Side-chain replacements in a nanobody against a winged helix-turn-helix regulator

The surface covered by this nanobody centred on the end of a helix and the adjoining loop in a winged helix-turn-helix transcriptional regulator from a Bacillota bacterium. It offered exposed backbone, charged side chains and some nonpolar surface. All structures and binding outcomes described here were computed, and none was measured.

The target sequence was: MRELVRVYKALSDESRLRILAALADTRYGVCDLARHLGLSQPTLSHHLKILRDTGLVSAERDGPSTYCTLNAEAFERYGICIDKLLTRCRQTAWKTTTE

The starting nanobody sequence was: QVQLVESGGGLVQAGGSLRLSCAASGRPISDYAMGWFRQAQGKEREFVATILGRLGRTYYTNSVKGRFTISRDDATNTVYLQMNSLKPEDTAIYYCAALSGGGGGDYFRRGEYPYWGQGTQVTVSS

Co-folded model of the target and the binder:
């Protein structure tokens, strides 16, 4: 129960939702993610720590760089539909094909 | 890091269909924005379609909407482009490309993609 509260508190921040929206599209190196979002690296590191402590984001070294990825399994474990959560944050068409 | 190999090109009559495949190795394709681009003779390489990351959102250039479908199979690490109702203007070399972060979110520009396959020729006869 307290773990779920920590997860929802981690999601209750505009910058952290923007981080998750970016990671939903591709993995990012930390520097590239900060640049993409217009955040200072210390600010990004703060938010990433919160997201990593909940298991929603993972970090992995790949060569000289550290990459962040979204942990879809963690969202599923907490019963959170990330597509619905992020719909308005991205402001991009969810479906681009007309039938 | 990621290596891409296209297949499935060929000669087809107008109105016909082809399915292109892009086999990836090295990293899971769900970590990347995966794109299809094409280059007709004498023209610049242009965006066709992309499928994004863990959620699999798709985008298409206007001229192929409703005719082409991008998809992927994470278990086989393969991206597909189903091309239906082909037209002579679809004739081109089709390239698979992959992008992880660093492009500022512009998945439509070829210059943002560091990883490319060798290309597969698609020829649509009238």
């Amino acid at each position: 129960m307290r773990e779920l509260v920590r997860v929802y508190k981690a999601l209750s921040d505009e910058s952290r939702l923007r981080i998750l929206a970016a990671l939903a599209d591709t993995r990012y190196g930390v520097c590239d993610l900060a640049r993409h979002l217009g955040l200072s690296q210390p600010t990004l590191s703060h938010h990433l720590k919160i997201l990593r402590d909940t298991g929603l984001v993972s970090a992995e070294r790949d060569g000289p760089s550290t990459y962040c990825t979204l942990n879809a399994e963690a969202f599923e474990r907490y019963g959170i539909c990330i597509d619905k959560l992020l719909t308005r944050c991205r402001q991009t068409a969810w479906k681009t094909t007309t039938e | 890091q990621v290596q891409l190999v296209e297949s499935g090109g060929g000669l087809v009559q107008a109105g016909g269909s082809l399915r292109l495949s892009c086999a990836a190795s090295g990293r899971p394709i769900s970590d990347y924005a995966m794109g299809w681009f094409r280059q007709a003779q004498g023209k610049e390489r242009e965006f066709v379609a992309t499928i994004l990351g863990r959620l699999g959102r798709t985008y298409y250039t206007n001229s192929v909407k409703g005719r082409f479908t991008i998809s992927r199979d994470d278990a086989t690490n393969t991206v597909y482009l189903q091309m239906n109702s082909l037209k002579p203007e679809d004739t081109a070399i089709y390239y698979c490309a992959a992008l992880s972060g660093g492009g500022g979110g512009d998945y439509f520009r070829r210059g943002e993609y560091p990883y490319w396959g060798q290309g597969t020729q698609v020829t649509v006869s009238s």

Numbering runs sequentially along each chain and follows no antibody scheme. Replaced residues always belong to the binder, and the residues they contact belong to the target. At the start, all three binding loops (CDR1, CDR2 and CDR3) made backbone hydrogen bonds within the target segment Asp25 to Arg27. Each variant was compared with the baseline, the best design up to that point.

The first variant was Asp31→Gln/Gly104→His/Tyr107→Ile. In CDR1, Asp31 lay against target Arg27 and bonded to its backbone. In CDR3, Gly104 grazed His36 and Tyr107 rested on Asp25. The predicted result was a gain in binding, and this variant became the baseline. The binder shifted, bringing Ile107 onto Trp94 and His104 near Lys95. Gln31 kept the old contacts, touched Thr69 and hydrogen-bonded to Glu60, while binder Tyr32 engaged target Arg27 and binder Arg54 reached Ala72. A neutral amide probably suited the neighbourhood of Glu60 better than an acid, although no replacement was tested alone.

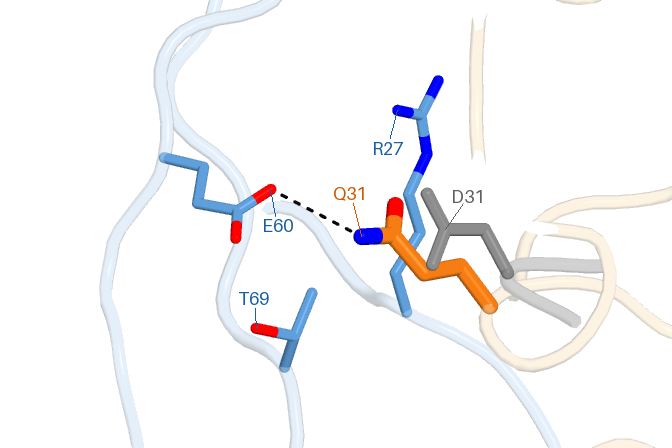
Asp31→Gln is shown with the old side chain in gray, the new one in orange, and target Arg27, Glu60 and Thr69 in blue. In every panel, a dashed line is a polar contact in that particular model; the text counts only contacts that most of the models share.

In Arg27→Asp/Leu52→Phe/Gly105→Glu, the original arginine had formed a salt bridge with Glu60, Leu52 had touched Asp25 and Trp94, and Gly105 had bonded to the Lys95 backbone. Following these replacements, the nanobody was expected to bind far less tightly. It could not be placed reliably on the target. Repulsion between the new aspartate and target Glu60 and Asp62 was one plausible cause.

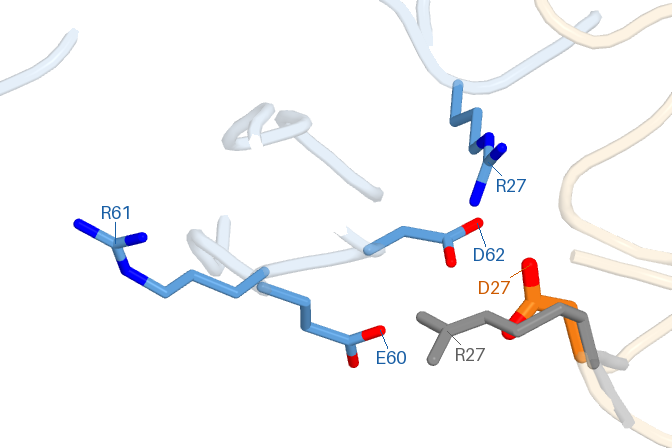
Binder Arg27→Asp is overlaid on the baseline pose beside target Arg27, Glu60, Arg61 and Asp62.

Gln31→Tyr/Ser100→Pro/Gly105→Leu altered two residues that hydrogen-bonded to target Arg27, along with the glycine paired with Lys95. When modelled, the combination hurt binding severely. No dependable arrangement emerged. Proline lacks the serine hydroxyl and restricts the backbone, but either of the bulkier replacements could also have been responsible.

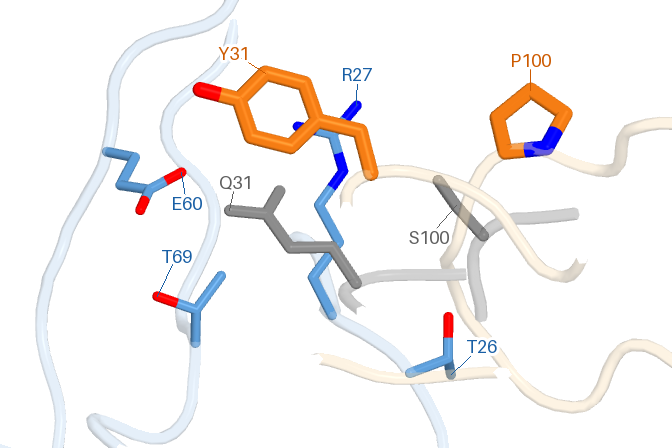
Gln31→Tyr and Ser100→Pro are shown with target Thr26, Arg27, Glu60 and Thr69.

Tyr59→Phe/Phe108→Thr changed a CDR2 tyrosine with no consistent contact and a CDR3 phenylalanine lying on Thr96 and Thr97, in the target's C-terminal tail. Predicted binding improved greatly, and both replacements were carried forward. Thr108 stayed against Thr96 and hydrogen-bonded to the Thr97 backbone, while Phe59 brushed Thr96. Binder Ile107 gained a backbone bond to Lys95, and binder Tyr115 a hydrogen bond to target Arg27. A small polar side chain may have let CDR3 pair more closely with the tail, though the two replacements were not separated.

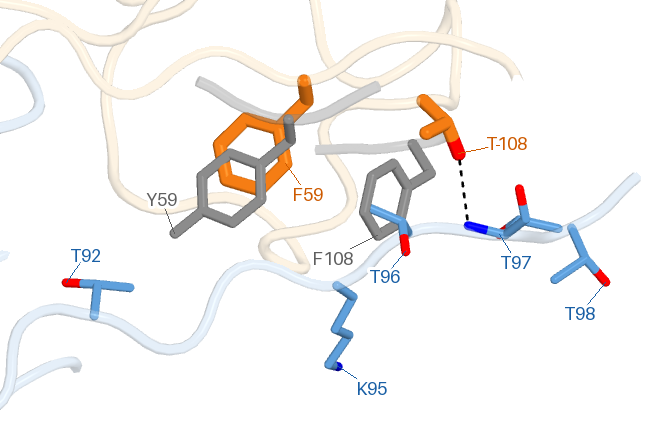
Phe108→Thr and Tyr59→Phe are shown with target Thr92 and Lys95 through Thr98.

Arg54→Ile replaced a CDR2 residue that bonded to the Ala24 backbone and leaned on Ala24, Ala72 and Ile82. It was predicted to be beneficial and joined the baseline. Ile54 preserved the backbone bond and settled against Leu70 and Ala72, while binder Phe59 made fuller contact with Thr96. The nonpolar patch around position 54 probably suited a compact hydrocarbon better than a long, charged side chain.

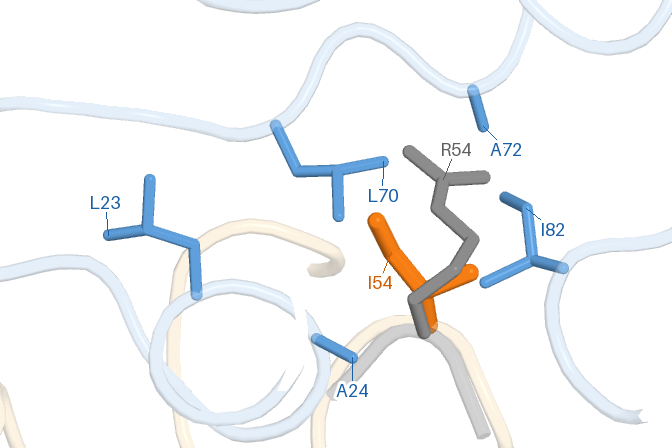
Arg54→Ile is shown among target Leu23, Ala24, Leu70, Ala72 and Ile82.

Ala33→Asp introduced an acid in CDR1, where alanine had only skimmed Asp25 and Thr26. With it in place, computed binding was much weaker than for the baseline. The binder's position became uncertain. The carboxylate was probably repelled by target Asp25, or crowded in a space that had held a methyl group.

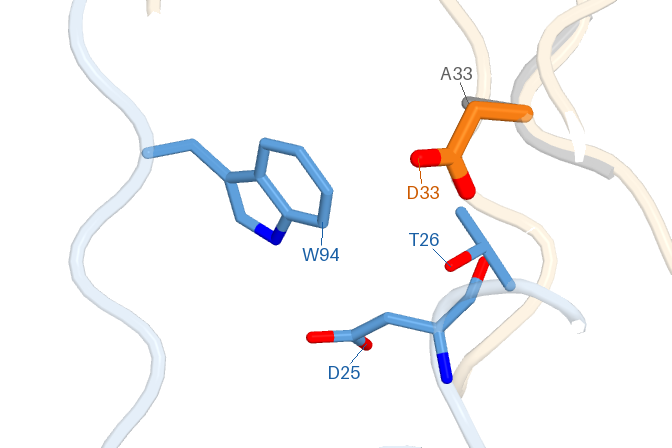
Ala33→Asp is overlaid on the baseline pose near target Asp25, Thr26 and Trp94.

Gly101→Glu added a side chain where the CDR3 backbone bonded to target Thr26 and Arg27. The prediction was a large loss of binding. No well-defined complex remained to inspect, but the close approach of the two chains may have required glycine's small size or flexibility.

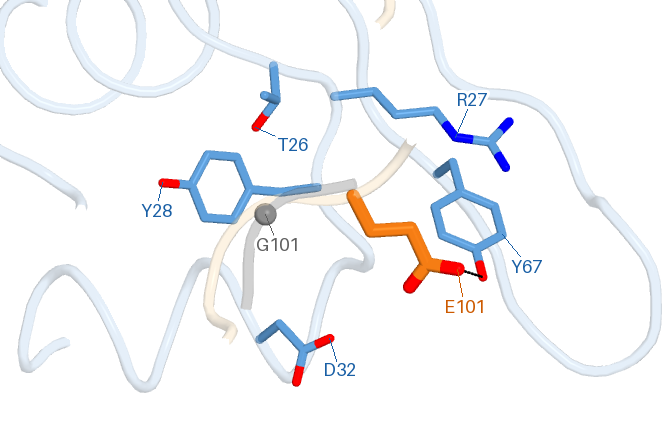
Gly101→Glu is shown with target Thr26, Arg27, Tyr28, Asp32 and Tyr67.

Gly102→Thr/Gly105→Pro replaced glycines whose backbones bonded to Arg35 and Lys95, respectively. After this change, the nanobody was expected to bind less tightly. Both bonds disappeared, as did that from binder His104 to Lys95. Thr102 made only glancing contacts, and Pro105 rested on Trp94. The more constrained loop seemed less able to present its backbone to the target.

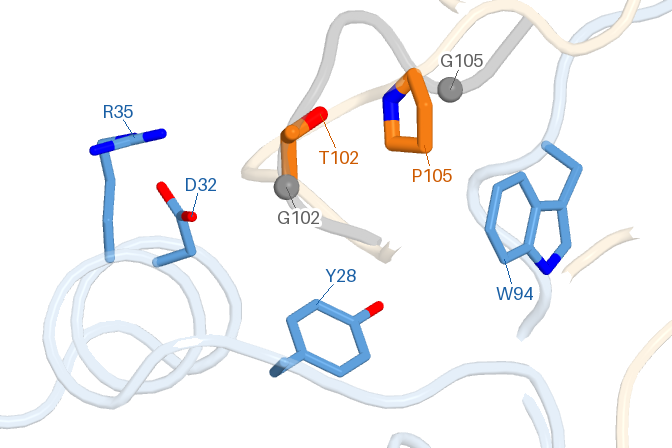
Gly105→Pro and Gly102→Thr are shown with target Tyr28, Asp32, Arg35 and Trp94.

Tyr32→Glu removed a CDR1 side chain that both lay against target Arg27 and hydrogen-bonded to it. In the model, this hurt binding badly. Glu32 bonded to Thr26 instead, binder Gln31 lost its backbone bond, and binder Arg27 lost a salt bridge to Asp62. An acid might seem a natural partner for arginine, but the aromatic ring apparently helped to hold CDR1 in position.

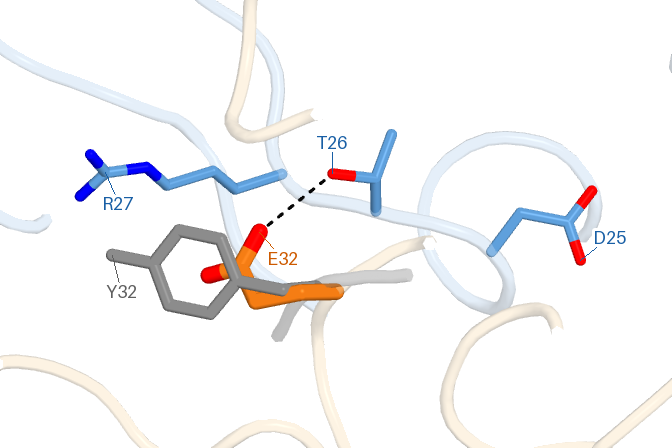
Tyr32→Glu is shown beside target Asp25, Thr26 and Arg27.

Gln31→Asn/Gly102→Val/Asp106→Glu changed the glutamine against target Arg27 and Thr69, the glycine bonded to Arg35, and a CDR3 aspartate that touched Lys95 and hydrogen-bonded to Thr97. Predicted binding deteriorated sharply. Asn31 kept its backbone bond but no longer lay against target Arg27, Val102 traded the Arg35 bond for contact with Asp32, and Glu106 lost the Thr97 bond. Side-chain length seemed to matter even where the chemistry was conserved, though the individual costs were unknown.

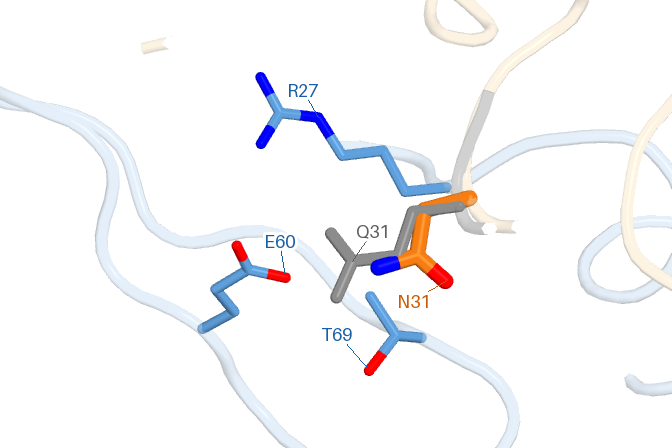
Gln31→Asn is shown with target Arg27, Glu60 and Thr69.

Gly53→His/Gly105→Trp/Asp106→Tyr placed rings at positions that had hydrogen-bonded to Asp25, Lys95 and Thr97, respectively. The set was predicted to be highly detrimental. His53 and Trp105 kept their backbone bonds and added packing, but Tyr106 lost the Thr97 bond, and binder residues 100 to 102 lost bonds to target Arg27, Thr26 and Arg35. The extra bulk probably displaced CDR3 at a cost the new packing could not repay.

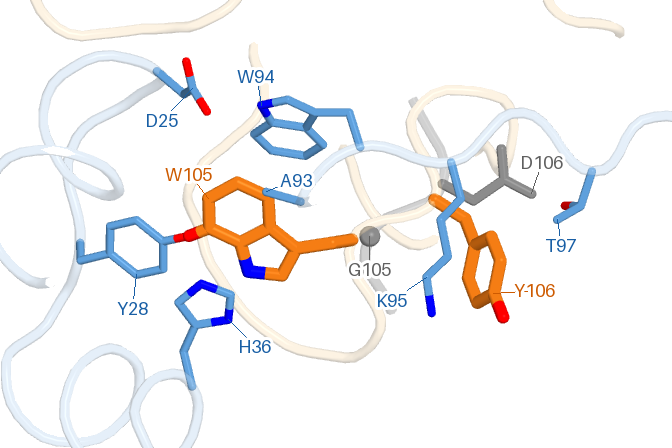
Gly105→Trp and Asp106→Tyr are shown with target Asp25, His36, Ala93, Trp94, Lys95 and Thr97.

Ile54→Asn/Asp106→Pro replaced the isoleucine on Leu70 and Ala72 and the aspartate bonded to Thr97. With both in place, modelled binding was far weaker than for the baseline. Asn54 bonded to the Leu23 backbone but gave up the nonpolar contacts. Pro106 lay along the tail without the Thr97 bond, and binder Gly102 and Gly105 lost their backbone bonds. Both poorer packing and a distorted CDR3 may have contributed.

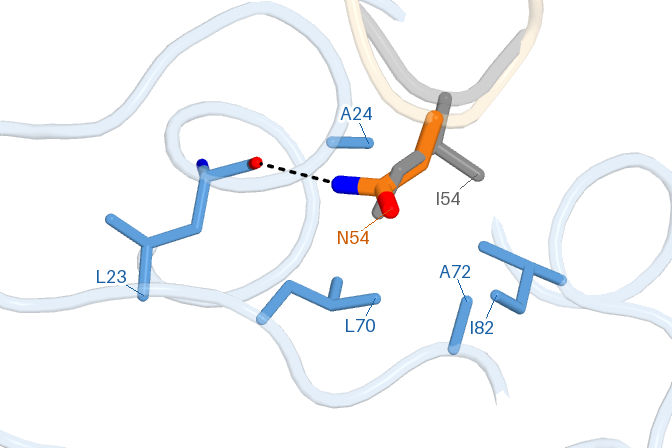
Ile54→Asn is shown among target Leu23, Ala24, Leu70, Ala72 and Ile82.

Leu52→Pro/Gly101→Tyr changed the CDR2 leucine touching Asp25 and Trp94 and the glycine bonded to target Thr26 and Arg27. The computed verdict was a large loss. The complex had no trustworthy geometry. This agreed with a need for glycine at position 101, although proline could also have disturbed CDR2.

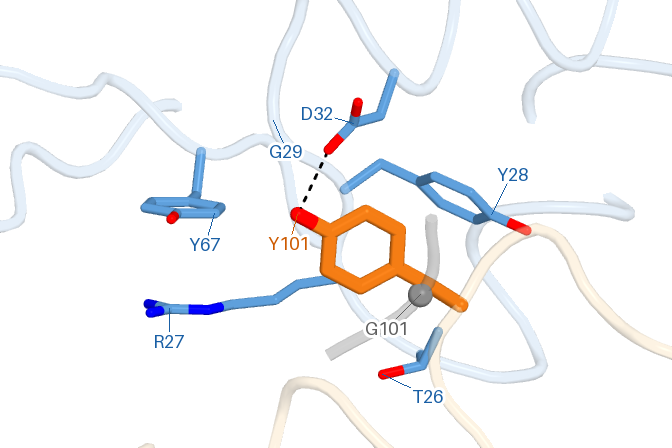
Gly101→Tyr is shown with target Thr26 through Gly29, Asp32 and Tyr67.

Ser100→Gly/Gly105→Tyr/Asp106→Pro altered hydrogen-bond partners of target Arg27, Lys95 and Thr97. The resulting nanobody was expected to bind much less tightly. All three bonds vanished: Gly100 and Tyr105 made only marginal contacts, and Pro106 had no lasting partner. CDR3 appeared to have loosened from both the target loop and the tail.

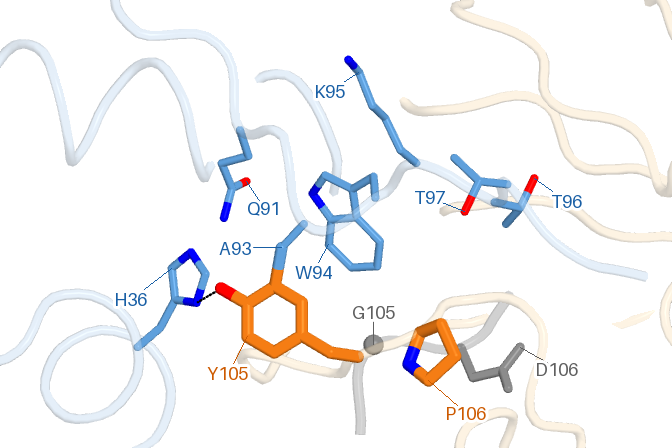
Asp106→Pro and Gly105→Tyr are shown with target His36, Gln91 and Ala93 through Thr97.

In Leu99→Val/His104→Asp/Ile107→Tyr, the original leucine and isoleucine had both rested on Trp94, and the histidine and isoleucine had bonded through their backbones to Lys95. Evaluated in the model, the combination hurt binding greatly. Val99 and Tyr107 lay by Thr26 instead, and Asp104 made no stable contact. Binder Phe59 and Gly105 also lost their hold on the tail, suggesting that aliphatic packing around Trp94 had helped to anchor it.

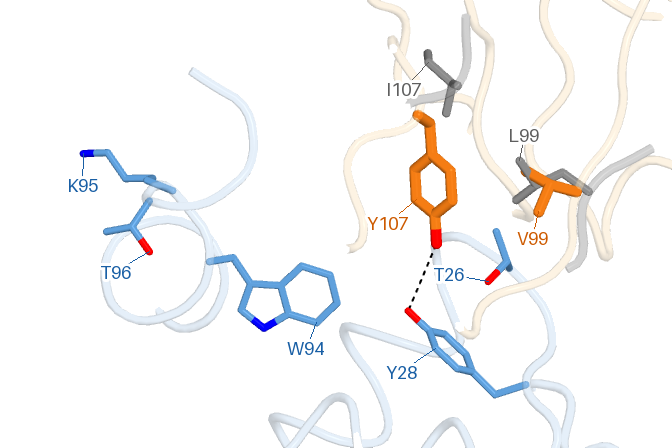
Ile107→Tyr and Leu99→Val are shown with target Thr26, Tyr28 and Trp94 through Thr96.

Gly53→Glu/Gly101→Asn replaced glycines paired with the backbones of target Asp25 and Arg27. Predicted binding deteriorated steeply. No credible placement was found. Crowding at position 101 was again plausible, as was repulsion between the new glutamate and target Asp25.

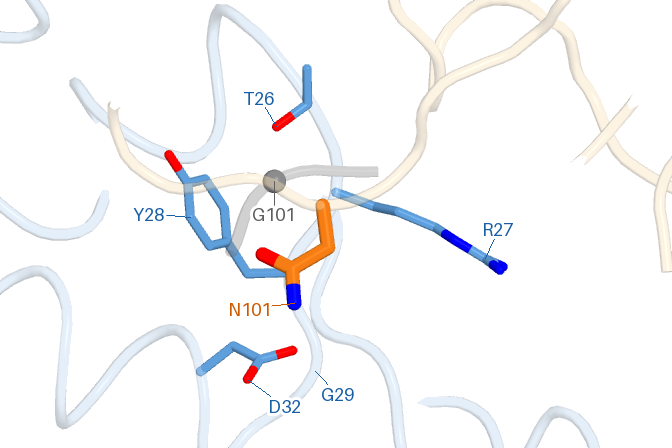
Gly101→Asn is overlaid on the baseline pose beside target Thr26 through Gly29 and Asp32.

Leu55→Val/Asp106→Glu shortened a CDR2 side chain touching Asp83 and lengthened the acid bonded to Thr97. The pair was predicted to be detrimental. Val55 still reached Asp83, whereas Glu106 touched Lys95 but again failed to bond to Thr97. That missing bond was a likely contributor, though a cost from valine could not be excluded.

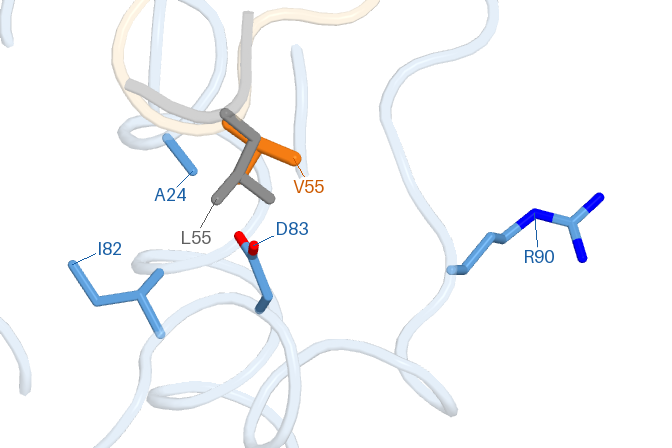
Leu55→Val is shown with target Ala24, Ile82, Asp83 and Arg90.

Arg27→His/Asp106→Thr replaced the aspartate bonded to Thr97 and the binder arginine that, despite lying near target Arg27, formed salt bridges with Glu60 and Asp62. With these replacements, predicted binding was much weaker than for the baseline. Both new side chains made only faint contacts, and binder Ser100 and His104 lost their hydrogen bonds. Histidine, being shorter and mostly uncharged, probably could not span the acidic pair.

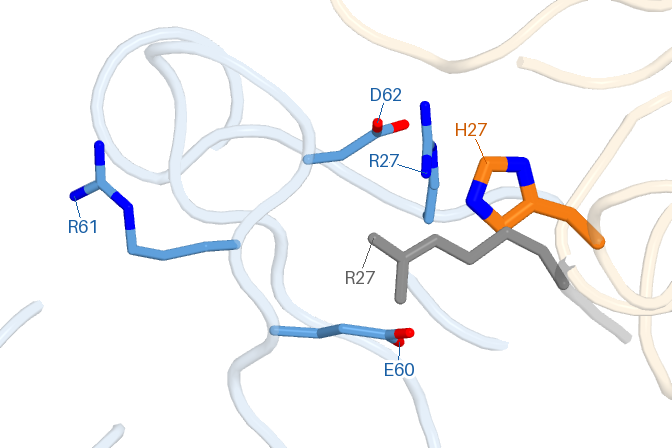
Binder Arg27→His is shown with target Arg27, Glu60, Arg61 and Asp62.

The best design overall carried Asp31→Gln/Arg54→Ile/Tyr59→Phe/Gly104→His/Tyr107→Ile/Phe108→Thr. Its interface was modelled with confidence, and it was predicted to bind far better than the starting nanobody.

Its sequence was: QVQLVESGGGLVQAGGSLRLSCAASGRPISQYAMGWFRQAQGKEREFVATILGILGRTFYTNSVKGRFTISRDDATNTVYLQMNSLKPEDTAIYYCAALSGGGHGDITRRGEYPYWGQGTQVTVSS

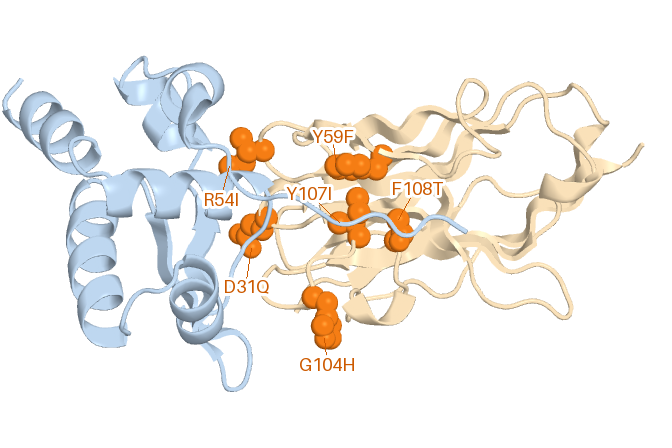
The whole final complex is shown with the target in pale blue, the binder in pale orange, and side chains that differ from the start as orange spheres.

Taken together, the predictions favored a binder that held both the target segment from Ala24 to Arg27 and the tail from Trp94 to Thr97. The first was held by backbone bonds from binder positions 31, 53, 54 and 101, with Tyr32 and Ser100 also engaging target Arg27. Single replacements gave the clearest evidence, favoring tyrosine at 32, a small uncharged residue at 33, a compact nonpolar side chain at 54 and glycine at 101.

Combined replacements suggested, less directly, arginine at binder position 27 for target Glu60 and Asp62, glutamine at 31, and aliphatic residues at 52, 99 and 107 around target Trp94. They also pointed to glycines at 102 and 105, and to short hydrogen-bonding side chains at 106 and 108 facing target Thr97. The predictions disfavored acids at 32 and 33, as well as variants that put proline or bulky rings into the glycine-rich stretch of CDR3, where added contact did not make up for lost hydrogen bonds.